Mutations in a nanobody directed against a Bacteroidota SRPBCC domain-containing protein

The site on this SRPBCC domain-containing protein from Bacteroidota posed a problem of mixed chemistry. Its loops placed acidic and amide groups beside hydrophobic side chains, and the neighboring helical surface was largely polar. A nanobody had to cover the nonpolar patches while supplying partners for any polar groups it buried. All structures and outcomes described here came from computation, and none was checked by experiment.

Target sequence: MKNFDWTSFTKRIAIKSSLPEIYEAWTVAANLEKWFLERVVFQVNDNLIEHTEPAKEGITYNWYWYLEATPMNGEILSANGKDFFQFTFEGSSLVDVKLSTLDEYVIVELRHYNIPQDDNSKQHIRLGCSNGWAFYLHNLKSVYEGGIDLRNKDPKLGVMINN

Starting nanobody sequence: QVQLQESGGGLVQAGGSLRLSCAKSGRTFRVHFMGWFRQAPGKEREFVAAINLLFGFTNYADSVKGRFTILRDKGMNTAYLQMNSLEPEDTAVYYCAAGGRFFFTEERVAFWGQGTQVTVSS

A model of the two together, with the target as the first chain:
């Protein structure tokens, strides 16, 4: 596959909501816990950010998914308060979340990029996170359009696509 | 808690084969990867092989490529390391390791087995 881009991918989803509501779905710890994470810790210089306060540029995170023994740790690199949020994800690779509106929809455009090209990164980040982001963006849509949280929280089920 | 139980180590002559087995028990946390690290006396523990339990992707250290094969059972609770064409340099304690959803590196290993000795004689 000579034209396959191993270093980046883009996902788009349309959600019937408002731009401020979706911005805070990504930037407020209490809201992230509704669709993406079991537990969110945001902090700056070892001081915890209030669970309902939007994340800002320069803070660090510890992100815990359901049934995962260890968190992902990273940094919020940009947060403009309106329609753009950028963070580190899977080490040095980057995620941009860009929001726009079309009629009753907020369009979420997620770009995951700066992905290293060693075999582990291709498998785990380019392919693995691509699948993971597809699920979590669908869960964001489900939760914010009045549906159910689709995440598997039952340890008896093992590894599923909806974690 | 997740617990890992290795088996299958032992003494083998150079050129021979062994098959290691690692069984995972416990249900508190999910395990996305299983694999092995090994540690020879006086050396740092090094990566050998890993398998993604859901998708089946495998990774190998360069020193074992073509000689070792990692496999998983369909229940996703047991990993196997088939070690062929063994060399004296493969002598080490082999540790089963299991990790969460991230890269399978020593820093990201969440659970370790007790280790099993593999000795390859000339």
């Amino acid at each position: 596959m000579k034209n396959f881009d191993w270093t980046s991918f883009t996902k788009r989803i349309a959600i019937k909501s408002s731009l401020p509501e979706i911005y805070e779905a990504w930037t407020v710890a209490a809201n992230l816990e509704k669709w993406f994470l079991e537990r969110v810790v945001f902090q700056v210089n070892d001081n915890l950010i209030e669970h309902t306060e939007p994340a800002k540029e320069g803070i660090t995170y510890n992100w815990y998914w359901y049934l995962e023994a260890t968190p992902m740790n990273g940094e919020i690199l940009s947060a403009n308060g309106k329609d753009f949020f950028q963070f580190t994800f899977e080490g040095s690779s980057l995620v941009d979340v860009k929001l726009s509106t079309l009629d009753e929809y907020v369009i979420v455009e997620l770009r995951h990029y700066n992905i290293p090209q060693d075999d582990n990164s291709k498998q785990h980040i380019r392919l693995g996170c691509s699948n993971g982001w597809a699920f979590y963006l669908h869960n964001l849509k489900s939760v914010y359009e009045g549906g159910i949280d689709l995440r598997n929280k039952d340890p008896k089920l093992g590894v599923m696509i909806n974690n | 808690q997740v617990q890992l139980q290795e088996s299958g180590g032992g003494l083998v002559q150079a050129g021979g084969s062994l098959r290691l087995s690692c069984a995972k028990s416990g249900r508190t946390f999910r395990v996305h990867f299983m694999g092995w690290f090994r540690q020879a006396p006086g050396k740092e523990r090094e990566f050998v092989a890993a398998i993604n339990l859901l998708f089946g992707f495998t990774n190998y250290a360069d020193s074992v490529k073509g000689r070792f094969t990692i496999l998983r059972d369909k229940g996703m609770n047991t990993a196997y390391l088939q070690m062929n064409s063994l060399e004296p340099e493969d002598t080490a304690v082999y540790y089963c390791a299991a990790g969460g959803r991230f890269f399978f590196t020593e820093e990201r290993v969440a659970f370790w087995g007790q280790g099993t000795q593999v000795t390859v004689s000339s």

Residues were numbered sequentially along each chain, not by an antibody scheme. In the starting model, binder CDR1 lay along target Leu67 to Ala69, CDR2 reached target Gln123 and Val159, and CDR3 extended from target Trp65 to the helical residues around His124. Every mutation was in the binder. Each variant was made from, and compared with, the best design so far, termed the reference.

Phe55→Trp in CDR2 was predicted to strengthen binding. The phenylalanine had made no persistent contact, whereas the tryptophan rested against target Asn131 and Ile161, probably because its larger ring system could span the gap. Binder Leu54 also gained contact with target Met160, and binder Asn59 a hydrogen bond to target His124. This variant became the reference.

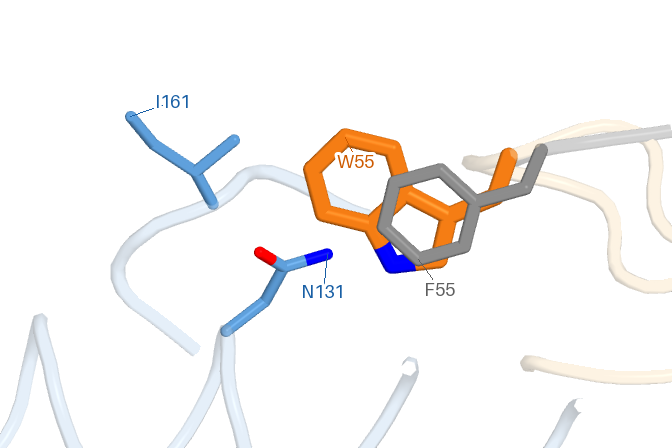
Phe55→Trp beside target Asn131 and Ile161, with the old side chain in gray, the new one in orange and target residues in blue. Dashes in these pictures mark polar contacts in a single prediction; a bond that most other predictions lack is treated as absent in the text.

Phe29→Trp in CDR1 with Phe103→Gly in CDR3 was computed to be highly unfavorable. Binder Phe29 had lain against target Leu67, Glu68 and Ala69, and binder Phe103 against target Asn120, Ser121 and His124. The variant could not be placed reliably on the target, so crowding at the first position could not be distinguished from lost contact at the second. Neither mutation was kept.

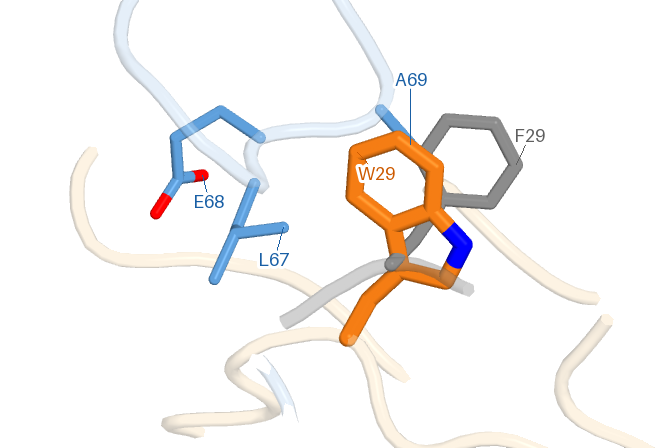
Phe29→Trp with target Leu67, Glu68 and Ala69.

The calculation favored the CDR3 combination Phe102→Gly, Phe103→Gln and Phe104→Val. Glycine gave up the contacts of binder Phe102 with target Trp65, Met72 and Glu90. Gln103, however, stayed near target Asn120, touched Ile125, and hydrogen-bonded to Ser121 and, through its own backbone, to Glu90. Binder Val104 added a backbone hydrogen bond to target Asn120, where the phenylalanine had had no stable partner. A less bulky loop may have fitted this polar surface better, although no single mutation could be credited. All three entered the reference.

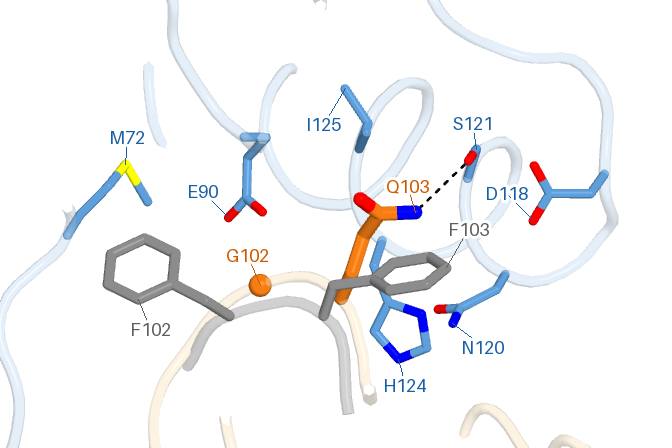
Phe103→Gln and Phe102→Gly near target Met72, Glu90, Asn120, Ser121, His124 and Ile125.

Arg30→Tyr in CDR1 was predicted to be harmless, with no clear gain. The arginine had formed a backbone-to-backbone hydrogen bond with target Leu67 and further bonds to Asn152 and Asn163. Tyrosine preserved the backbone pairing, bonded to target Asn152 and Asp154, and lay against Tyr66, Gly158 and Asn163. Reach and a hydrogen-bonding tip thus seemed to matter more than charge. The reference retained arginine.

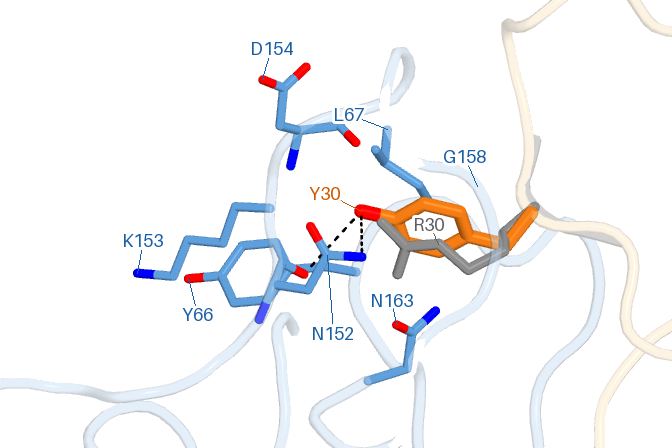
Arg30→Tyr among target Tyr66, Leu67, Asn152, Asp154, Gly158 and Asn163.

Leu54→Val with Asn59→Ser, both in CDR2, was computed to be favorable. Valine kept contact with target Val159 and Ile161 but released Met160. Where asparagine had hydrogen-bonded to target Gln123, serine nestled against Asp119, Gln123 and His124 and bonded to the histidine. Binder Phe47 and Phe57 gained contacts with target Asn120 and Gly128, respectively, suggesting that the shorter side chains together let this face settle closer. Both mutations were carried forward.

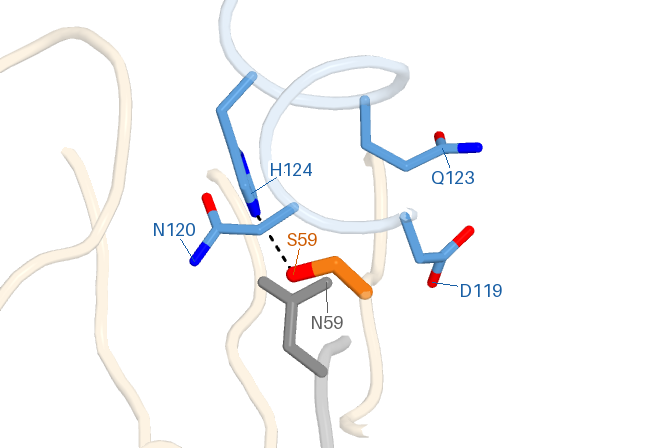
Asn59→Ser beside target Asp119, Asn120, Gln123 and His124.

Val31→Leu in CDR1, with Arg101→Pro and Gly102→Ser in CDR3, was strongly disfavored by the calculation, which found no dependable binding arrangement. Binder Val31 and Gly102 had only grazed the target, but Arg101 had lain against target Trp65, formed a salt bridge with Glu68 and bonded to the Asn163 backbone. Proline could supply neither polar interaction and restricts the backbone, making it a plausible but unproven cause. The reference was unchanged.

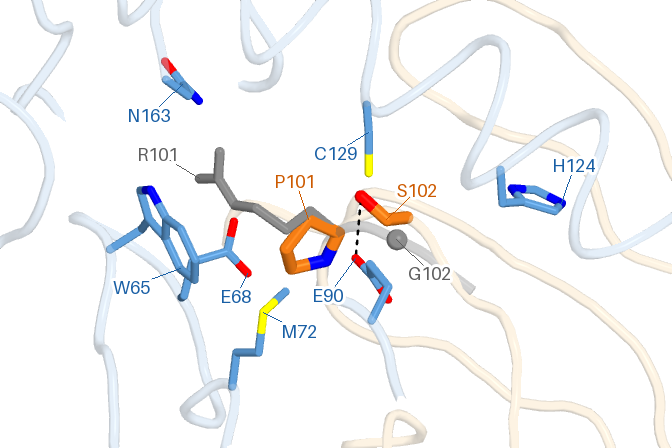
Arg101→Pro and Gly102→Ser near target Trp65, Glu68, Glu90, His124 and Asn163.

Asn52→Thr in CDR2, with Gln103→Ser and Arg108→Asn in CDR3, was predicted to weaken binding greatly. Binder position 52 remained at the margin of target His124. Ser103 lost the glutamine's hydrogen bonds to target Glu90 and Ser121 and its contact with Ile125, while Asn108 no longer reached target Met72. The shorter CDR3 residues probably fell short of their partners, though their effects were not separated. The variant was discarded.

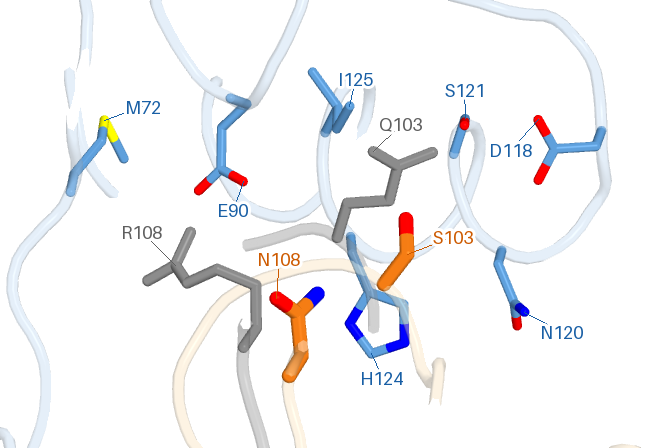
Gln103→Ser and Arg108→Asn with target Met72, Glu90, Asn120, Ser121 and Ile125.

Arg101→Leu alone was predicted to be very harmful. Leucine only brushed target Glu68 and Glu90, forfeiting the salt bridge, the Trp65 contact and the bond to the Asn163 backbone. Binder Arg30 took up a salt bridge with target Glu68, but this did not compensate. The result suggested that this CDR3 position needed the length, charge and hydrogen-bond donors of arginine, which was retained.

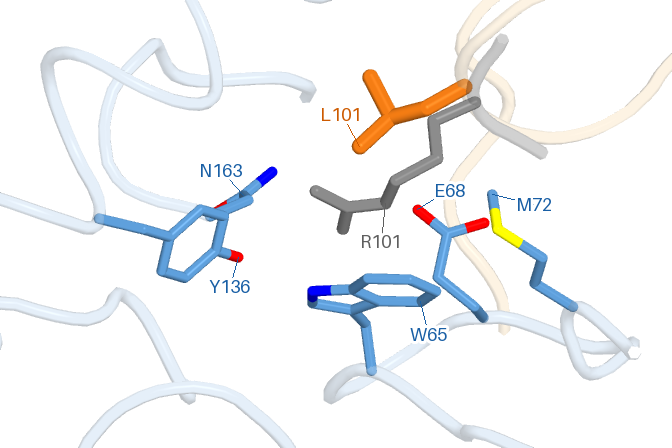
Arg101→Leu near target Trp65, Glu68 and Asn163.

Combining Arg30→Asn in CDR1 with Phe57→Gly in CDR2 was computed to be strongly unfavorable. Asn30 still touched target Leu67 and bonded to Asn163, but lost the backbone pairing with Leu67 and the bonds to Asn152 and Asp154. Glycine removed a ring that had covered target Gln123, Leu127 and Gly128, and binder Phe29 lost contact with target Glu68 and Ala69. Either mutation could have loosened the interface, and neither was adopted.

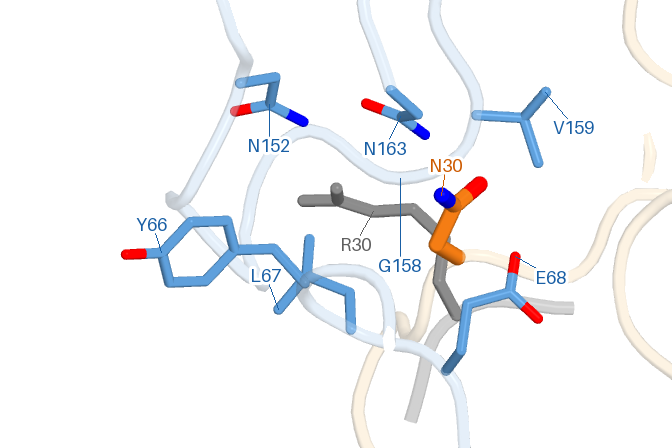
Arg30→Asn with target Leu67, Asn152, Val159 and Asn163.

Thr58→Ser in CDR2 was computed to be essentially neutral. Both residues made only glancing contact with target Asp119 and Gln123, so the deleted methyl group probably contributed little. Threonine stayed in the reference.

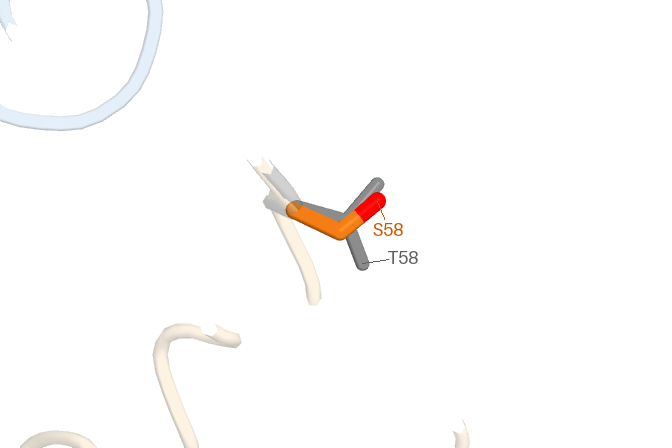
Thr58→Ser, with no target residue near enough to be drawn.

The calculation heavily disfavored Gly102→Tyr with Arg108→Ser in CDR3. Unlike the glycine, tyrosine engaged target Gly128, Cys129 and Gly132 and made a backbone hydrogen bond to Glu90. Ser108, however, lost the arginine's contact with target Met72, and several CDR1 contacts shifted. The ring may have displaced the binder, or the lost arginine may have been responsible; added contacts did not ensure a better prediction. Neither mutation was kept.

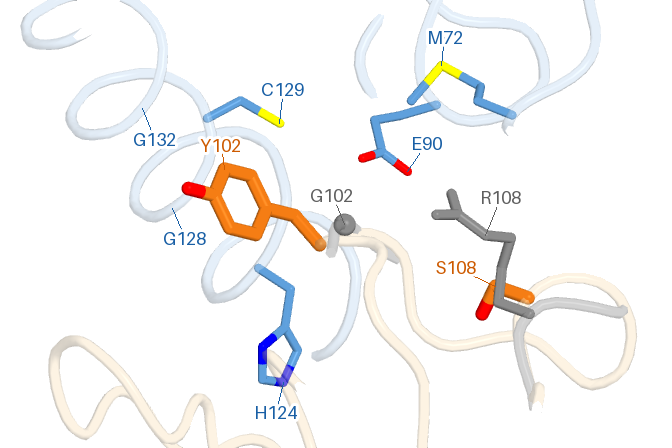
Gly102→Tyr and Arg108→Ser near target Met72, Glu90, Gly128, Cys129 and Gly132.

Ser59→Arg in CDR2 was predicted to weaken binding. Arginine touched target Asp119 and Asn120 without forming a salt bridge, and lost the serine's contacts with Gln123 and His124. Framework residues Phe47 and Tyr60 of the binder also lost their interactions with target Asn120 and Asp119, respectively. The long side chain apparently held this face away from the helix, and serine was retained.

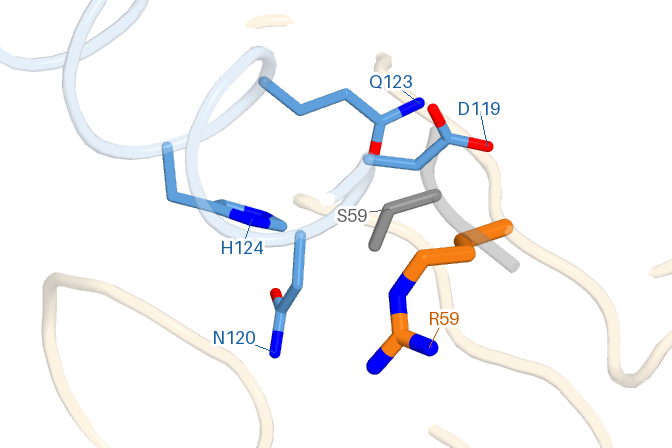
Ser59→Arg beside target Asp119, Asn120, Gln123 and His124.

Phe111→Gly in CDR3 left predicted binding about the same. The ring's contact with target Ala69 disappeared, so it was probably peripheral and of little value. The reference kept phenylalanine.

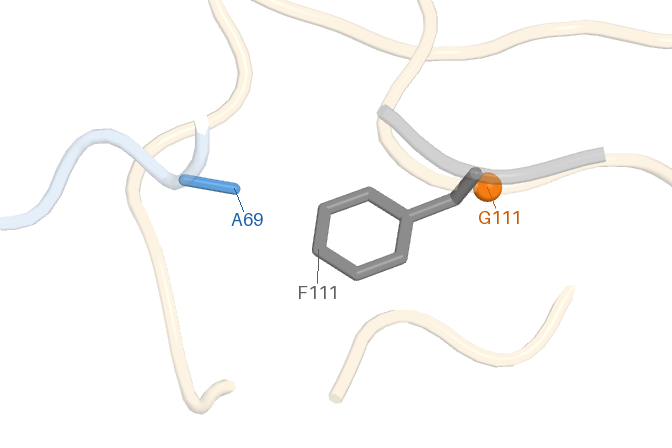
Phe111→Gly next to target Ala69.

Arg30→Thr in CDR1 with Arg101→Asn in CDR3 was computed to be unfavorable. Thr30 maintained the backbone pairing with target Leu67 and contact with Val159, but no longer bonded to Asn152, Asp154 or Asn163. Asn101 lost the target Glu68 salt bridge, the Trp65 contact and the Asn163 bond. The contacts did not explain why this pair fared less poorly against the reference than Arg101→Leu alone. Both arginines remained.

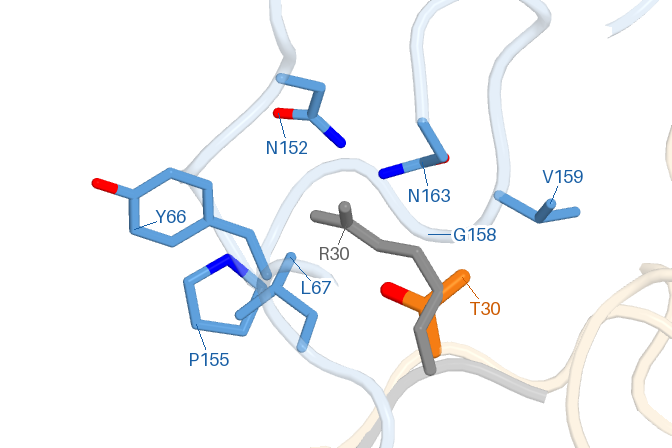
Arg30→Thr with target Leu67, Asn152, Val159 and Asn163.

Ser59→Phe in CDR2, together with Gly100→Ser and Arg108→Phe in CDR3, was predicted to be severely harmful, and no reliable complex emerged. Binder Ser59 had bonded to target His124, Gly100 had skirted target Glu68, and Arg108 had touched target Met72. Excess bulk at position 59 would have been consistent with the arginine result there, but the cause was not isolated. The variant was set aside.

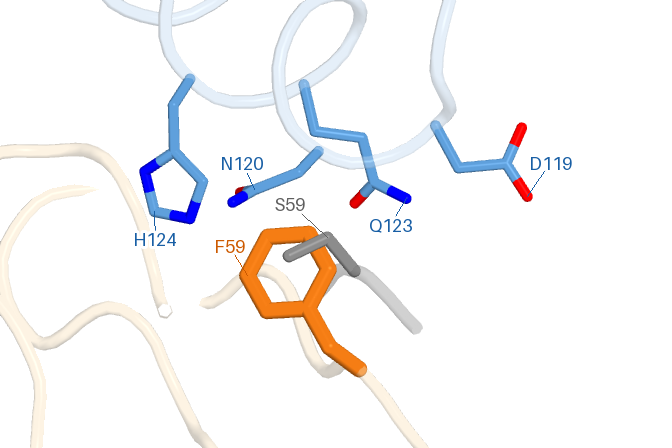
Ser59→Phe near target Asp119, Asn120, Gln123 and His124.

Arg30→Ser in CDR1, Trp55→Gln in CDR2 and Gly100→Ile in CDR3 were jointly disfavored by a wide computed margin. Ser30 kept hydrogen bonds to target Leu67 and Asn163 but not to Asn152 or Asp154. Gln55 still touched target Asn131 and gained a bond to the Gly128 backbone, but lost Ile161. Ile100 pressed against target Glu68, which glycine had hardly reached. Lost reach, lost hydrophobic contact and a nonpolar group beside a carboxylate were all possible costs. None of the mutations was retained.

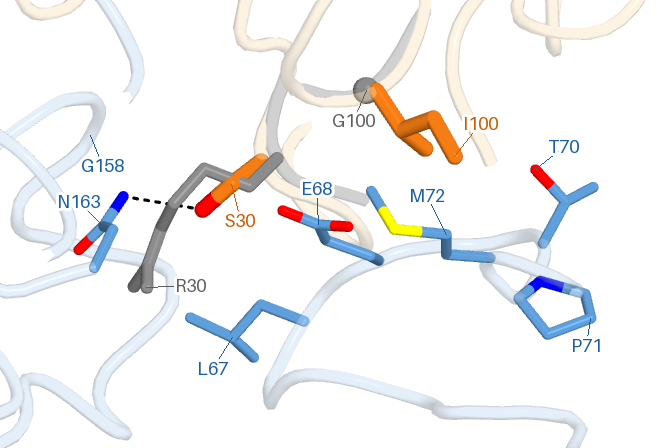
Arg30→Ser and Gly100→Ile near target Leu67, Glu68 and Asn163.

Arg27→Tyr and Arg30→Gln in CDR1, with Arg101→Tyr in CDR3, were computed to be very unfavorable, leaving the binder's position uncertain. Binder Arg27 had only skimmed target Pro155 and Lys156, whereas Arg30 and Arg101 had supplied hydrogen bonds and, in the latter case, the salt bridge to target Glu68. Losing Arg101 was a likely contributor, since every variant that replaced it had fared worse. The reference stood.

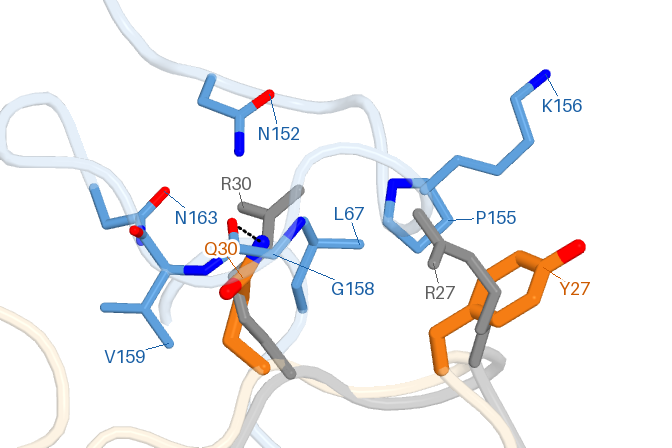
Arg30→Gln and Arg27→Tyr with target Leu67, Asn152, Pro155, Lys156 and Asn163.

The best design overall carried Leu54→Val, Phe55→Trp, Asn59→Ser, Phe102→Gly, Phe103→Gln and Phe104→Val. It was predicted to be far more favorable than the starting nanobody, and its interface was modelled with confidence.

Final nanobody sequence: QVQLQESGGGLVQAGGSLRLSCAKSGRTFRVHFMGWFRQAPGKEREFVAAINLVWGFTSYADSVKGRFTILRDKGMNTAYLQMNSLEPEDTAVYYCAAGGRGQVTEERVAFWGQGTQVTVSS

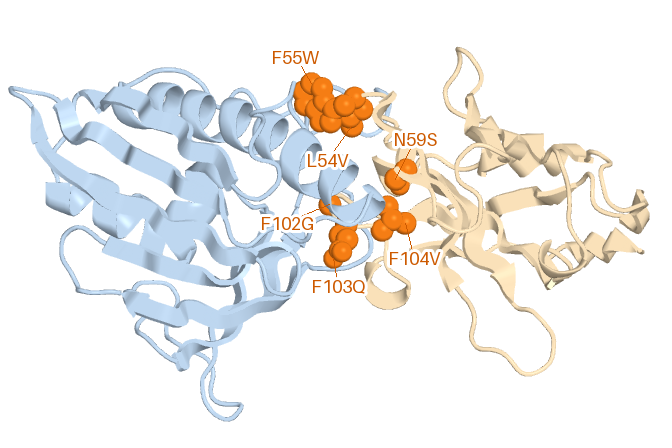
The final complex, with the target in pale blue, the binder in pale orange and side chains differing from the start as orange spheres.

Taken together, the predictions favored arginine at binder position 101 to engage target Glu68, Trp65 and Asn163, tryptophan at 55 against target Asn131 and Ile161, and a small polar residue at 59 beside target His124. Binder position 30 suited a long hydrogen-bonding side chain, arginine or tyrosine, reaching target Asn152 and Asp154. Evidence from combined mutations also supported binder Gly102, Gln103 and Val104 near target Glu90, Asn120 and Ser121, and binder Val54 against target Val159 and Ile161. It argued, less directly, for keeping binder Phe29, Phe57 and Arg108, whereas binder positions 58 and 111 tolerated smaller residues. The predictions disfavored replacing binder Arg101 or adding bulk at 59 and, with less certainty, shortening the binder side chains at 30 and 103 or restoring an aromatic ring at 102.